Student: A tryptophan on one of the target's helices sits in the site where this nanobody is modelled. The target is a NIPSNAP domain-containing protein from an unclassified Treponema, possibly just one domain of it.

Target sequence: MVYLIRNVRVTGDWEKMESAAGDFVKHWAKQPQARSVEAWGNIAGPQDAYRFVAKFDSLADEEKFSLGLMEDKGYWEVMTRFIEVFSLEDDELVRTMD

Starting nanobody: QVQLQESGGGTVQPGGSLKLSCSAAPEIPLFYPEVGWFRQAPGQEREFVAGIIWKIDITYYADSVKGRFTISRDNAMNAVYLQMNSVKAEDTAVYYCAASRLGTKNTKERLFSYWGQGTQVTVSS

Computed backbone of the complex, before any changes:
Amino acid sequence: MVYLIRNVRVTGDWEKMESAAGDFVKHWAKQPQARSVEAWGNIAGPQDAYRFVAKFDSLADEEKFSLGLMEDKGYWEVMTRFIEVFSLEDDELVRTMD
Amino acid sequence: QVQLQESGGGTVQPGGSLKLSCSAAPEIPLFYPEVGWFRQAPGQEREFVAGIIWKIDITYYADSVKGRFTISRDNAMNAVYLQMNSVKAEDTAVYYCAASRLGTKNTKERLFSYWGQGTQVTVSS
């Protein structure tokens, strides 16, 4: 399994955080290549840190997902609101190990 | 791996102006939504200067250059420019352009996938 993990901090308007996160997750989850999409918040640790996690069967599926988003007008509308709330800490592309 | 190409570097007097250009070789994905300029002075770490997310017409700048530098994109030429005005001695550095597919207003160099070789800018009195 392959996972794309977007690590963010809330640096903008907290009042818009739930809406921006919800719209972002919904848009990622609409992509046919993703098995699941979730948003993770901390129970313990930095309370302004979040992770958006998409699961894929393969690296090839993640590549199609990512390339498709770059040309998706609806995605860029969501991204306009996303960057008002969140700053990117890191994007990670990881695999399960034996 | 395909690289970006910077041009327009050189020597400029304090208070002067200089325009840098960044273009892609044919094999770099032309649809990358975010381009940034970074710079590195001798003995220092590479630092963010300016970025553009052309898909949503957003530009963003390091505080040290805000109001003096302007980043722009020419859609017809598929090129990104850094207009440097009112330059200062501390602007002396090698300037690099870089591209990212993320579109998240990245200021961290590790989040940019393609890089140029750099162009020298020297501000001399």
């Amino acid at each position: 399994m392959v996972y794309l993990i977007r690590n963010v901090r809330v640096t903008g308007d907290w009042e818009k955080m739930e809406s921006a996160a919800g719209d972002f997750v919904k848009h990622w989850a609409k992509q046919p290549q993703a098995r699941s999409v979730e948003a993770w918040g901390n129970i313990a640790g930095p309370q302004d840190a979040y992770r958006f996690v998409a699961k894929f069967d393969s690296l090839a599926d993640e590549e199609k997902f990512s390339l498709g988003l770059m040309e998706d007008k609806g995605y860029w509308e969501v991204m306009t609101r996303f960057i008002e709330v969140f700053s990117l800490e890191d994007d990670e592309l990881v695999r399960t190990m034996d | 791996q395909v690289q970006l190409q910077e041009s327009g570097g050189g020597t400029v007097q304090p208070g002067g102006s200089l325009k840098l250009s960044c273009s892609a070789a044919p094999e770099i994905p032309l649809f990358y939504p975010e381009v940034g300029w970074f710079r590195q002075a001798p003995g220092q770490e590479r630092e963010f200067v300016a970025g553009i997310i052309w898909k949503i017409d957003i530009t963003y700048y390091a505080d040290s250059v805000k109001g003096r530098f302007t980043i722009s994109r020419d859609n017809a030429m598929n090129a990104v420019y850094l207009q440097m005005n009112s330059v200062k001695a501390e602007d002396t550095a090698v300037y690099y352009c870089a591209a990212s597919r993320l579109g998240t207003k990245n200021t961290k160099e590790r989040l940019f996938s393609y890089w140029g070789q750099g162009t020298q800018v020297t501000v001399s009195s």

What surrounds that tryptophan?

Tutor: It is W76, with M70, E71, M79 and I83 also on helices, and R6, L88, E89, D90 and D91 on strands. Both chains are numbered sequentially, without an antibody scheme. All structures and effects here are computed predictions, and no binding has been measured. Each mutant is made from, and compared with, the best design so far, the reference.

Student: What does the binder substitution L111K in CDR3 do?

Tutor: It brings a large predicted loss. L111 packs against the target's L88 and D90, whereas the lysine mutant has no reliable pose. A charge may be a poor replacement for nonpolar contact with L88.

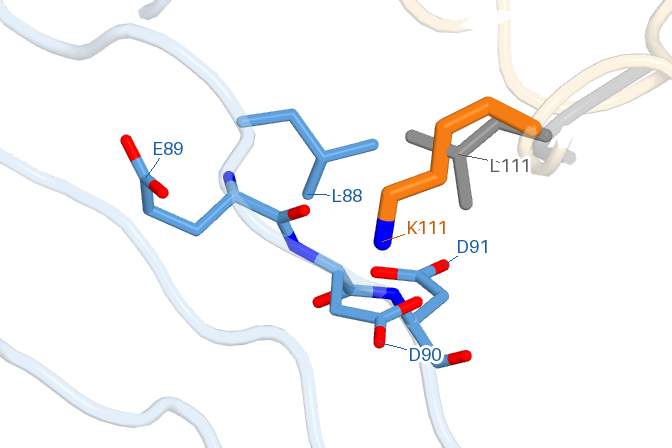
L111K overlaid on the reference pose near L88 and D90, with the old side chain gray, the new one orange and target residues blue. In every panel, a dashed line is a polar contact in that particular model; the description keeps to bonds found in a majority of the models.

Student: And P33L, in CDR1?

Tutor: It is predicted to impair binding greatly. P33 rests on the target's M70 and W76, and with leucine the complex cannot be placed with confidence. Proline's compact ring may both fit there and shape the loop.

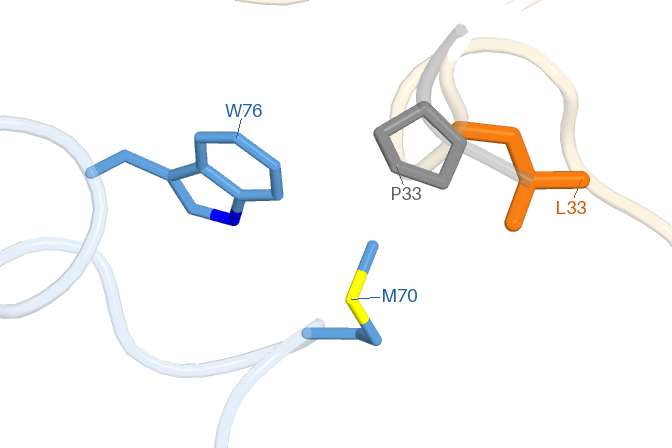
P33L beside the target's M70 and W76.

Student: What about L102R, in CDR3?

Tutor: Predicted binding is essentially unchanged, so the reference stays. Arginine keeps leucine's contact with the target's D91 and adds a salt bridge to it, but approaches the target's positive R6. Attraction and repulsion may cancel.

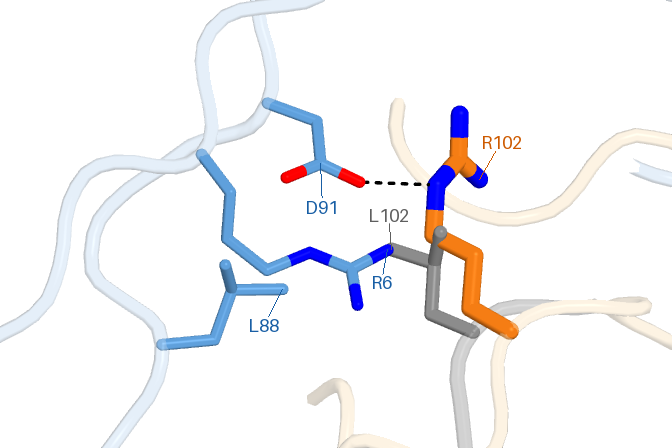
L102R with the target's R6, L88 and D91.

Student: K105Y, in the same loop?

Tutor: The predicted loss is large. K105 lies against the target's I83, while tyrosine leaves the pose uncertain. A rigid ring perhaps fits poorly where a flexible chain lay.

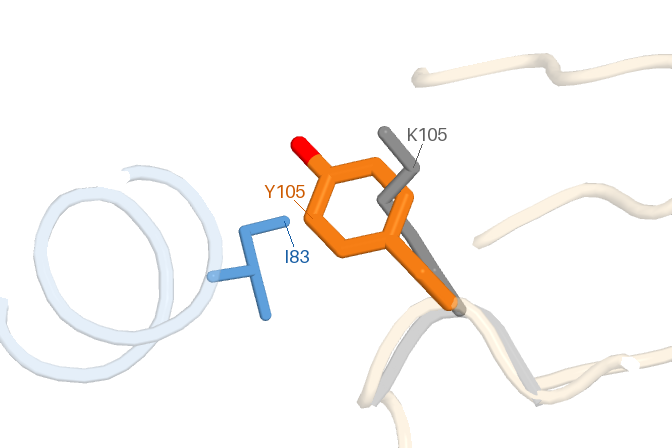
K105Y overlaid on the reference pose by the target's I83.

Student: How does L111F fare?

Tutor: About level in predicted binding, and it is not kept. Phenylalanine covers the target's L88 and D90 as leucine does, and the binder's R110 gains a hydrogen bond to the backbone of target E89. Either nonpolar side chain seems to serve.

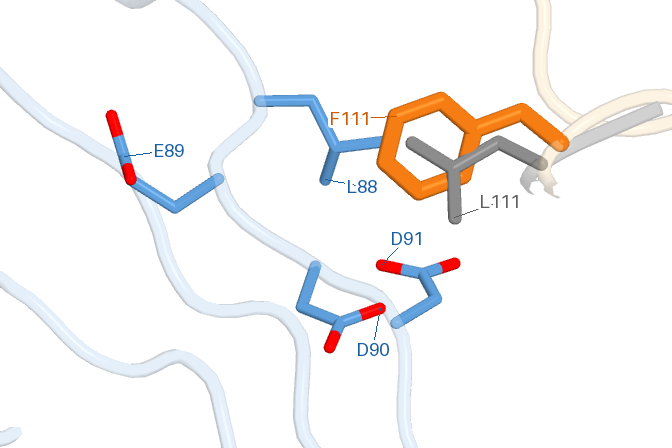
L111F along the target's L88, E89, D90 and D91.

Student: P33Q together with L111Y?

Tutor: The pair is predicted to impair binding severely. No dependable pose remains to show what replaces the contacts with the target's M70, W76, L88 and D90. Both substitutions add polarity, but their effects cannot be separated.

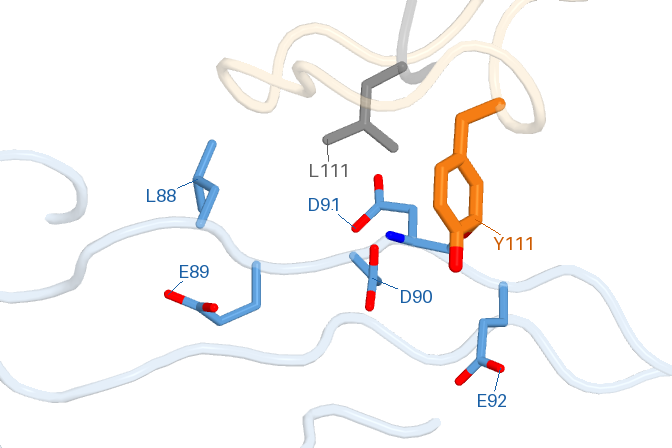
L111Y near the target's L88, D90 and E92.

Student: P33L with K55R, in CDR2?

Tutor: A large predicted loss. The binder's K55 forms a salt bridge with target E71, hydrogen-bonds to the M70 backbone and leans on W76. The mutant's placement is uncertain, but so is that of P33L alone, so we learn little about arginine.

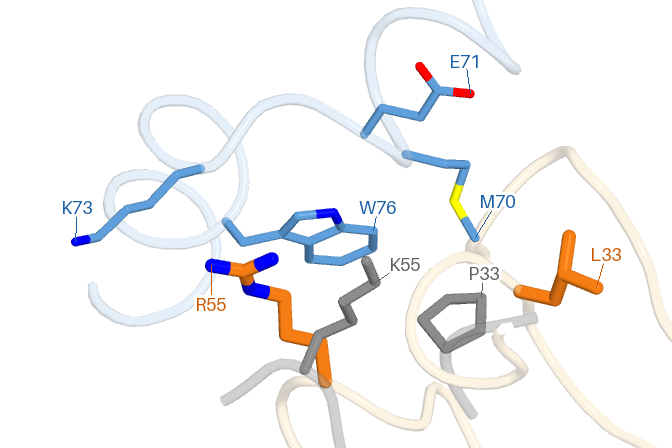
K55R and P33L with the target's M70, E71 and W76.

Student: I56F with R101N?

Tutor: Together they are predicted to impair binding sharply, leaving no trustworthy pose. In the reference, I56 of CDR2 touches the target's W76, and R101 of CDR3 pairs with E62 and lies on M70. Asparagine cannot make that salt bridge, though the bulkier phenylalanine could also matter.

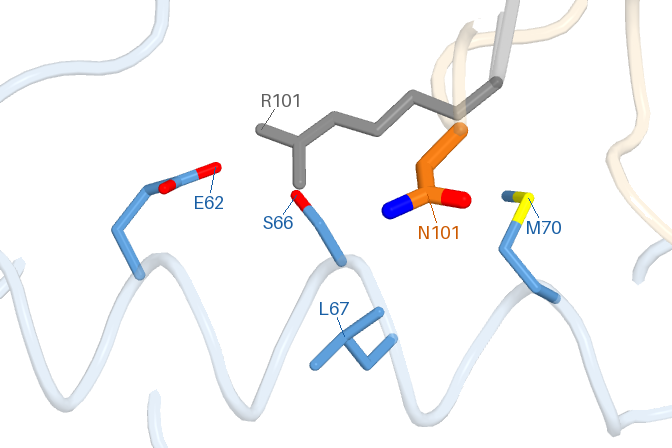
R101N near the target's E62, S66 and M70.

Student: K55L with I56F?

Tutor: This is a predicted loss, again without a reliable pose. Leucine lacks the amine that engages the target's E71 and M70 backbone, and phenylalanine might crowd W76. Either could be responsible.

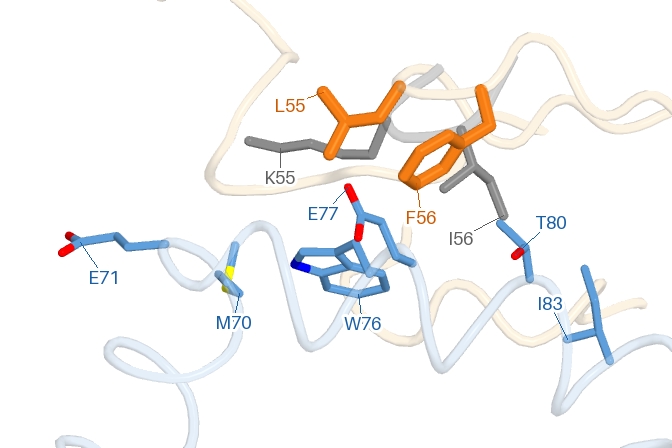
K55L and I56F around the target's M70, E71 and W76.

Student: What happens with R101K?

Tutor: It is predicted to improve binding and becomes the reference. Lysine keeps arginine's contacts with the target's E62 and M70, and also packs against and hydrogen-bonds to S66. The smaller charged tip may simply fit better.

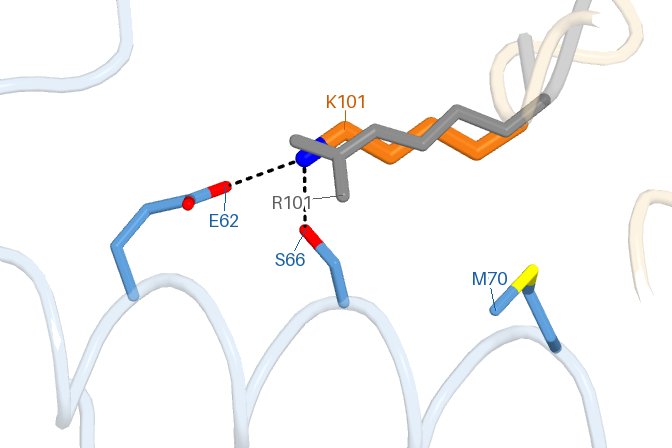
R101K with the target's E62, S66 and M70.

Student: And I56L?

Tutor: It is predicted to impair binding. Both isomers touch the target's W76. Elsewhere, the binder's N106 leaves target L88 while its K108 gains a hydrogen bond to the E89 backbone. These contacts offer no clear explanation.

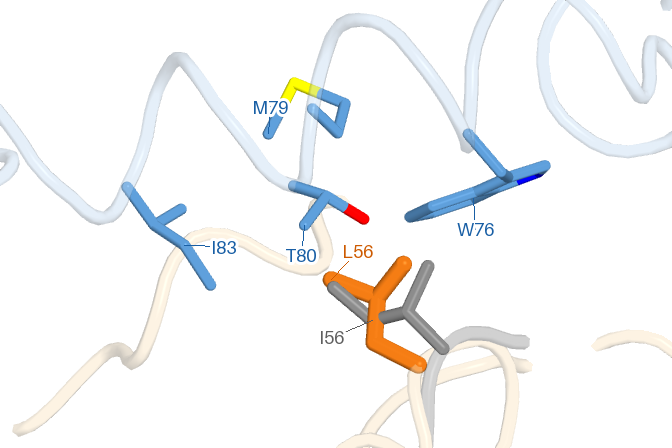
I56L by the target's W76, M79, T80 and I83.

Student: K101H with L111F?

Tutor: The result is a predicted loss. Histidine keeps the target's M70 but gives up E62 and S66. Phenylalanine firms up a now faint contact with L88 and D90, while other CDR3 residues lose D91, R6 and L88. Since L111F was neutral earlier, histidine is the likelier cause.

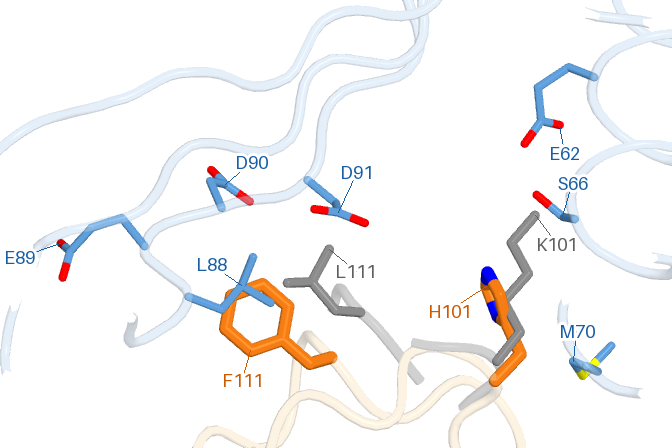
K101H and L111F with the target's E62, S66, M70, L88 and D90.

Student: What does P33L do now that K101 is present?

Tutor: It again gives a large predicted loss. Without proline against the target's M70 and W76, the pose is once more unresolved.

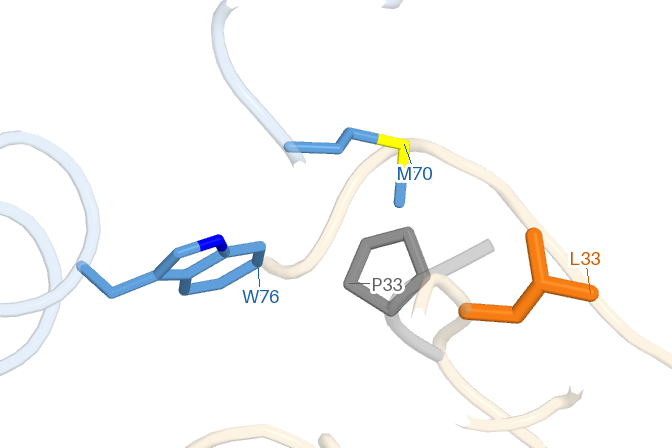
P33L next to the target's M70 and W76.

Student: I56L with R110Y, in CDR3?

Tutor: These are predicted to impair binding. Leucine reaches the target's M79 and T80 as well as W76, but the binder's K105 loses I83. Tyrosine trades arginine's salt bridge with target D90 for a hydrogen bond and packing. I56L alone is already unfavorable, so tyrosine's share is unclear.

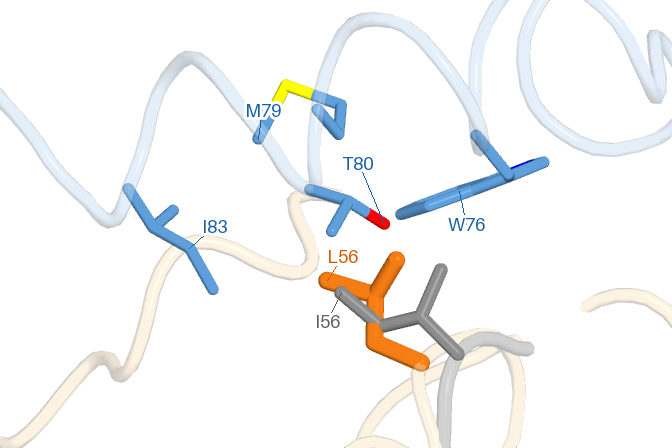
I56L among the target's W76, M79, T80 and I83.

Student: L102H with T104M, both in CDR3?

Tutor: A large predicted gain, making this the reference. Histidine keeps the target's D91 and adds L88. Threonine touches only R6 and L88, whereas methionine also reaches M79, F82, I83, F86 and S87. The binder's R110 gains a hydrogen bond to the E89 backbone, although its P33, I58 and K101 lose M70, I83 and S66, respectively. A long, flexible side chain filling a largely hydrophobic patch plausibly explains the gain, but neither substitution appears alone.

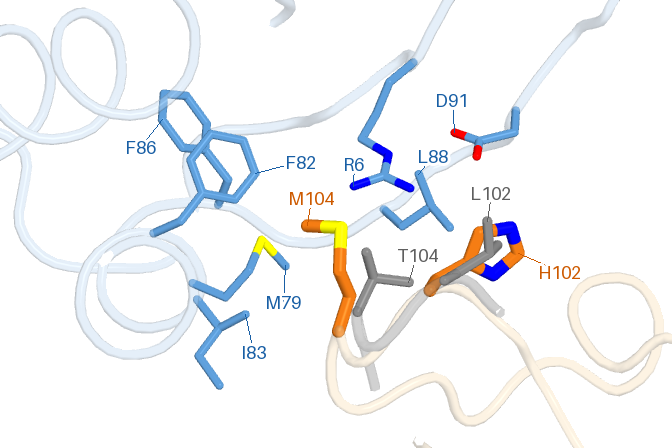
L102H and T104M with the target's R6, M79, F82, I83, F86, L88 and D91.

Student: F31M in CDR1 with G103I in CDR3?

Tutor: They are predicted to impair binding greatly. Methionine only grazes the target's M70, where phenylalanine packs. Glycine hardly meets the target, while isoleucine contacts M70, Y75, W76 and M79. Yet the binder's Y32 loses M70 and its M104 loses I83, and new bonds from its K108 to target E89 do not compensate. The added bulk may displace neighbors, though F31M could contribute.

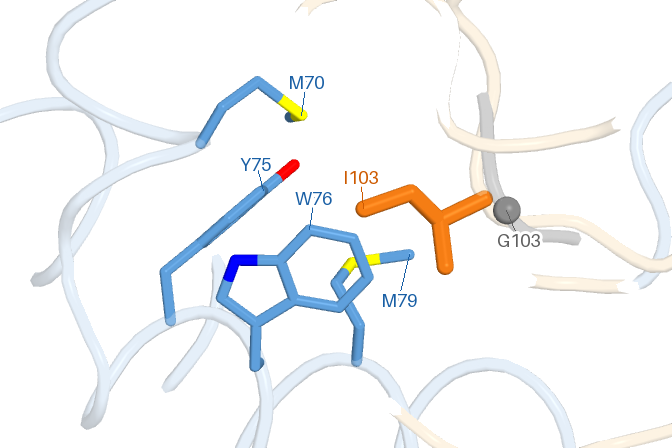
G103I with the target's M70, Y75, W76 and M79.

Student: And R110Y by itself?

Tutor: The predicted loss is large. Tyrosine packs and hydrogen-bonds at the target's D90, but arginine's bond to the E89 backbone disappears. The binder's H102 loses L88, M104 loses F86 and K101 loses M70. Despite new contacts, including a restored salt bridge from K101 to target E62, CDR3 seems to sit less well.

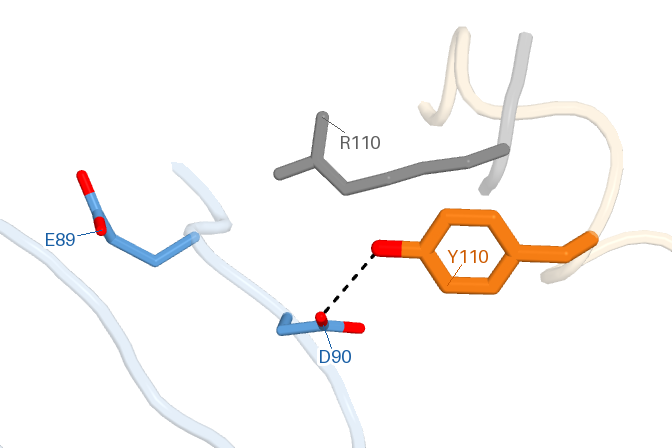
R110Y beside the target's E89 and D90.

Student: Which design comes out best overall?

Tutor: The one carrying R101K, L102H and T104M, with a confidently modelled interface and a large predicted gain over the start.

Final nanobody: QVQLQESGGGTVQPGGSLKLSCSAAPEIPLFYPEVGWFRQAPGQEREFVAGIIWKIDITYYADSVKGRFTISRDNAMNAVYLQMNSVKAEDTAVYYCAASKHGMKNTKERLFSYWGQGTQVTVSS

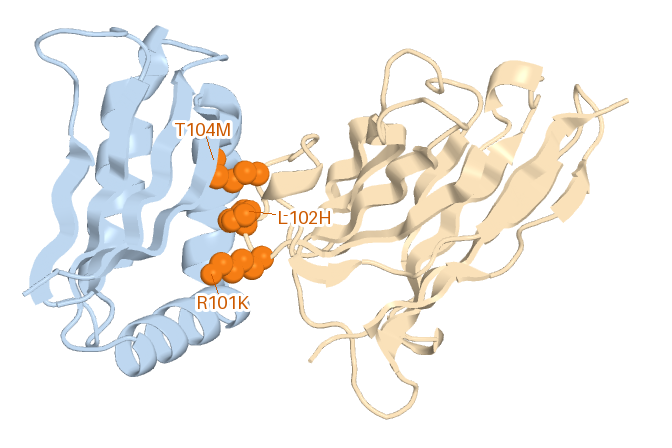
The final complex, with the target pale blue, the binder pale orange and the substituted side chains as orange spheres.

Student: So what does this target want from a binder?

Tutor: The predictions favor covering the target's M70 and W76 with the binder's F31, Y32, P33 and I56, while K55 supplies a positive charge for E71 and a hydrogen bond to the M70 backbone. At binder position 101, lysine does best of those tried. They favor methionine at 104, reaching the target's hydrophobic M79, F82, I83, F86 and L88, together with histidine at 102 over L88 and D91. They also favor keeping K105 against target I83, R110 at the E89 backbone, and leucine or phenylalanine at 111 against L88.

They argue against replacing P33, and against leucine at 56, tyrosine at 105 or 110, and lysine at 111. Bulk at 103 and loss of charge at 55 or 101 also look risky, though that evidence comes only from paired substitutions.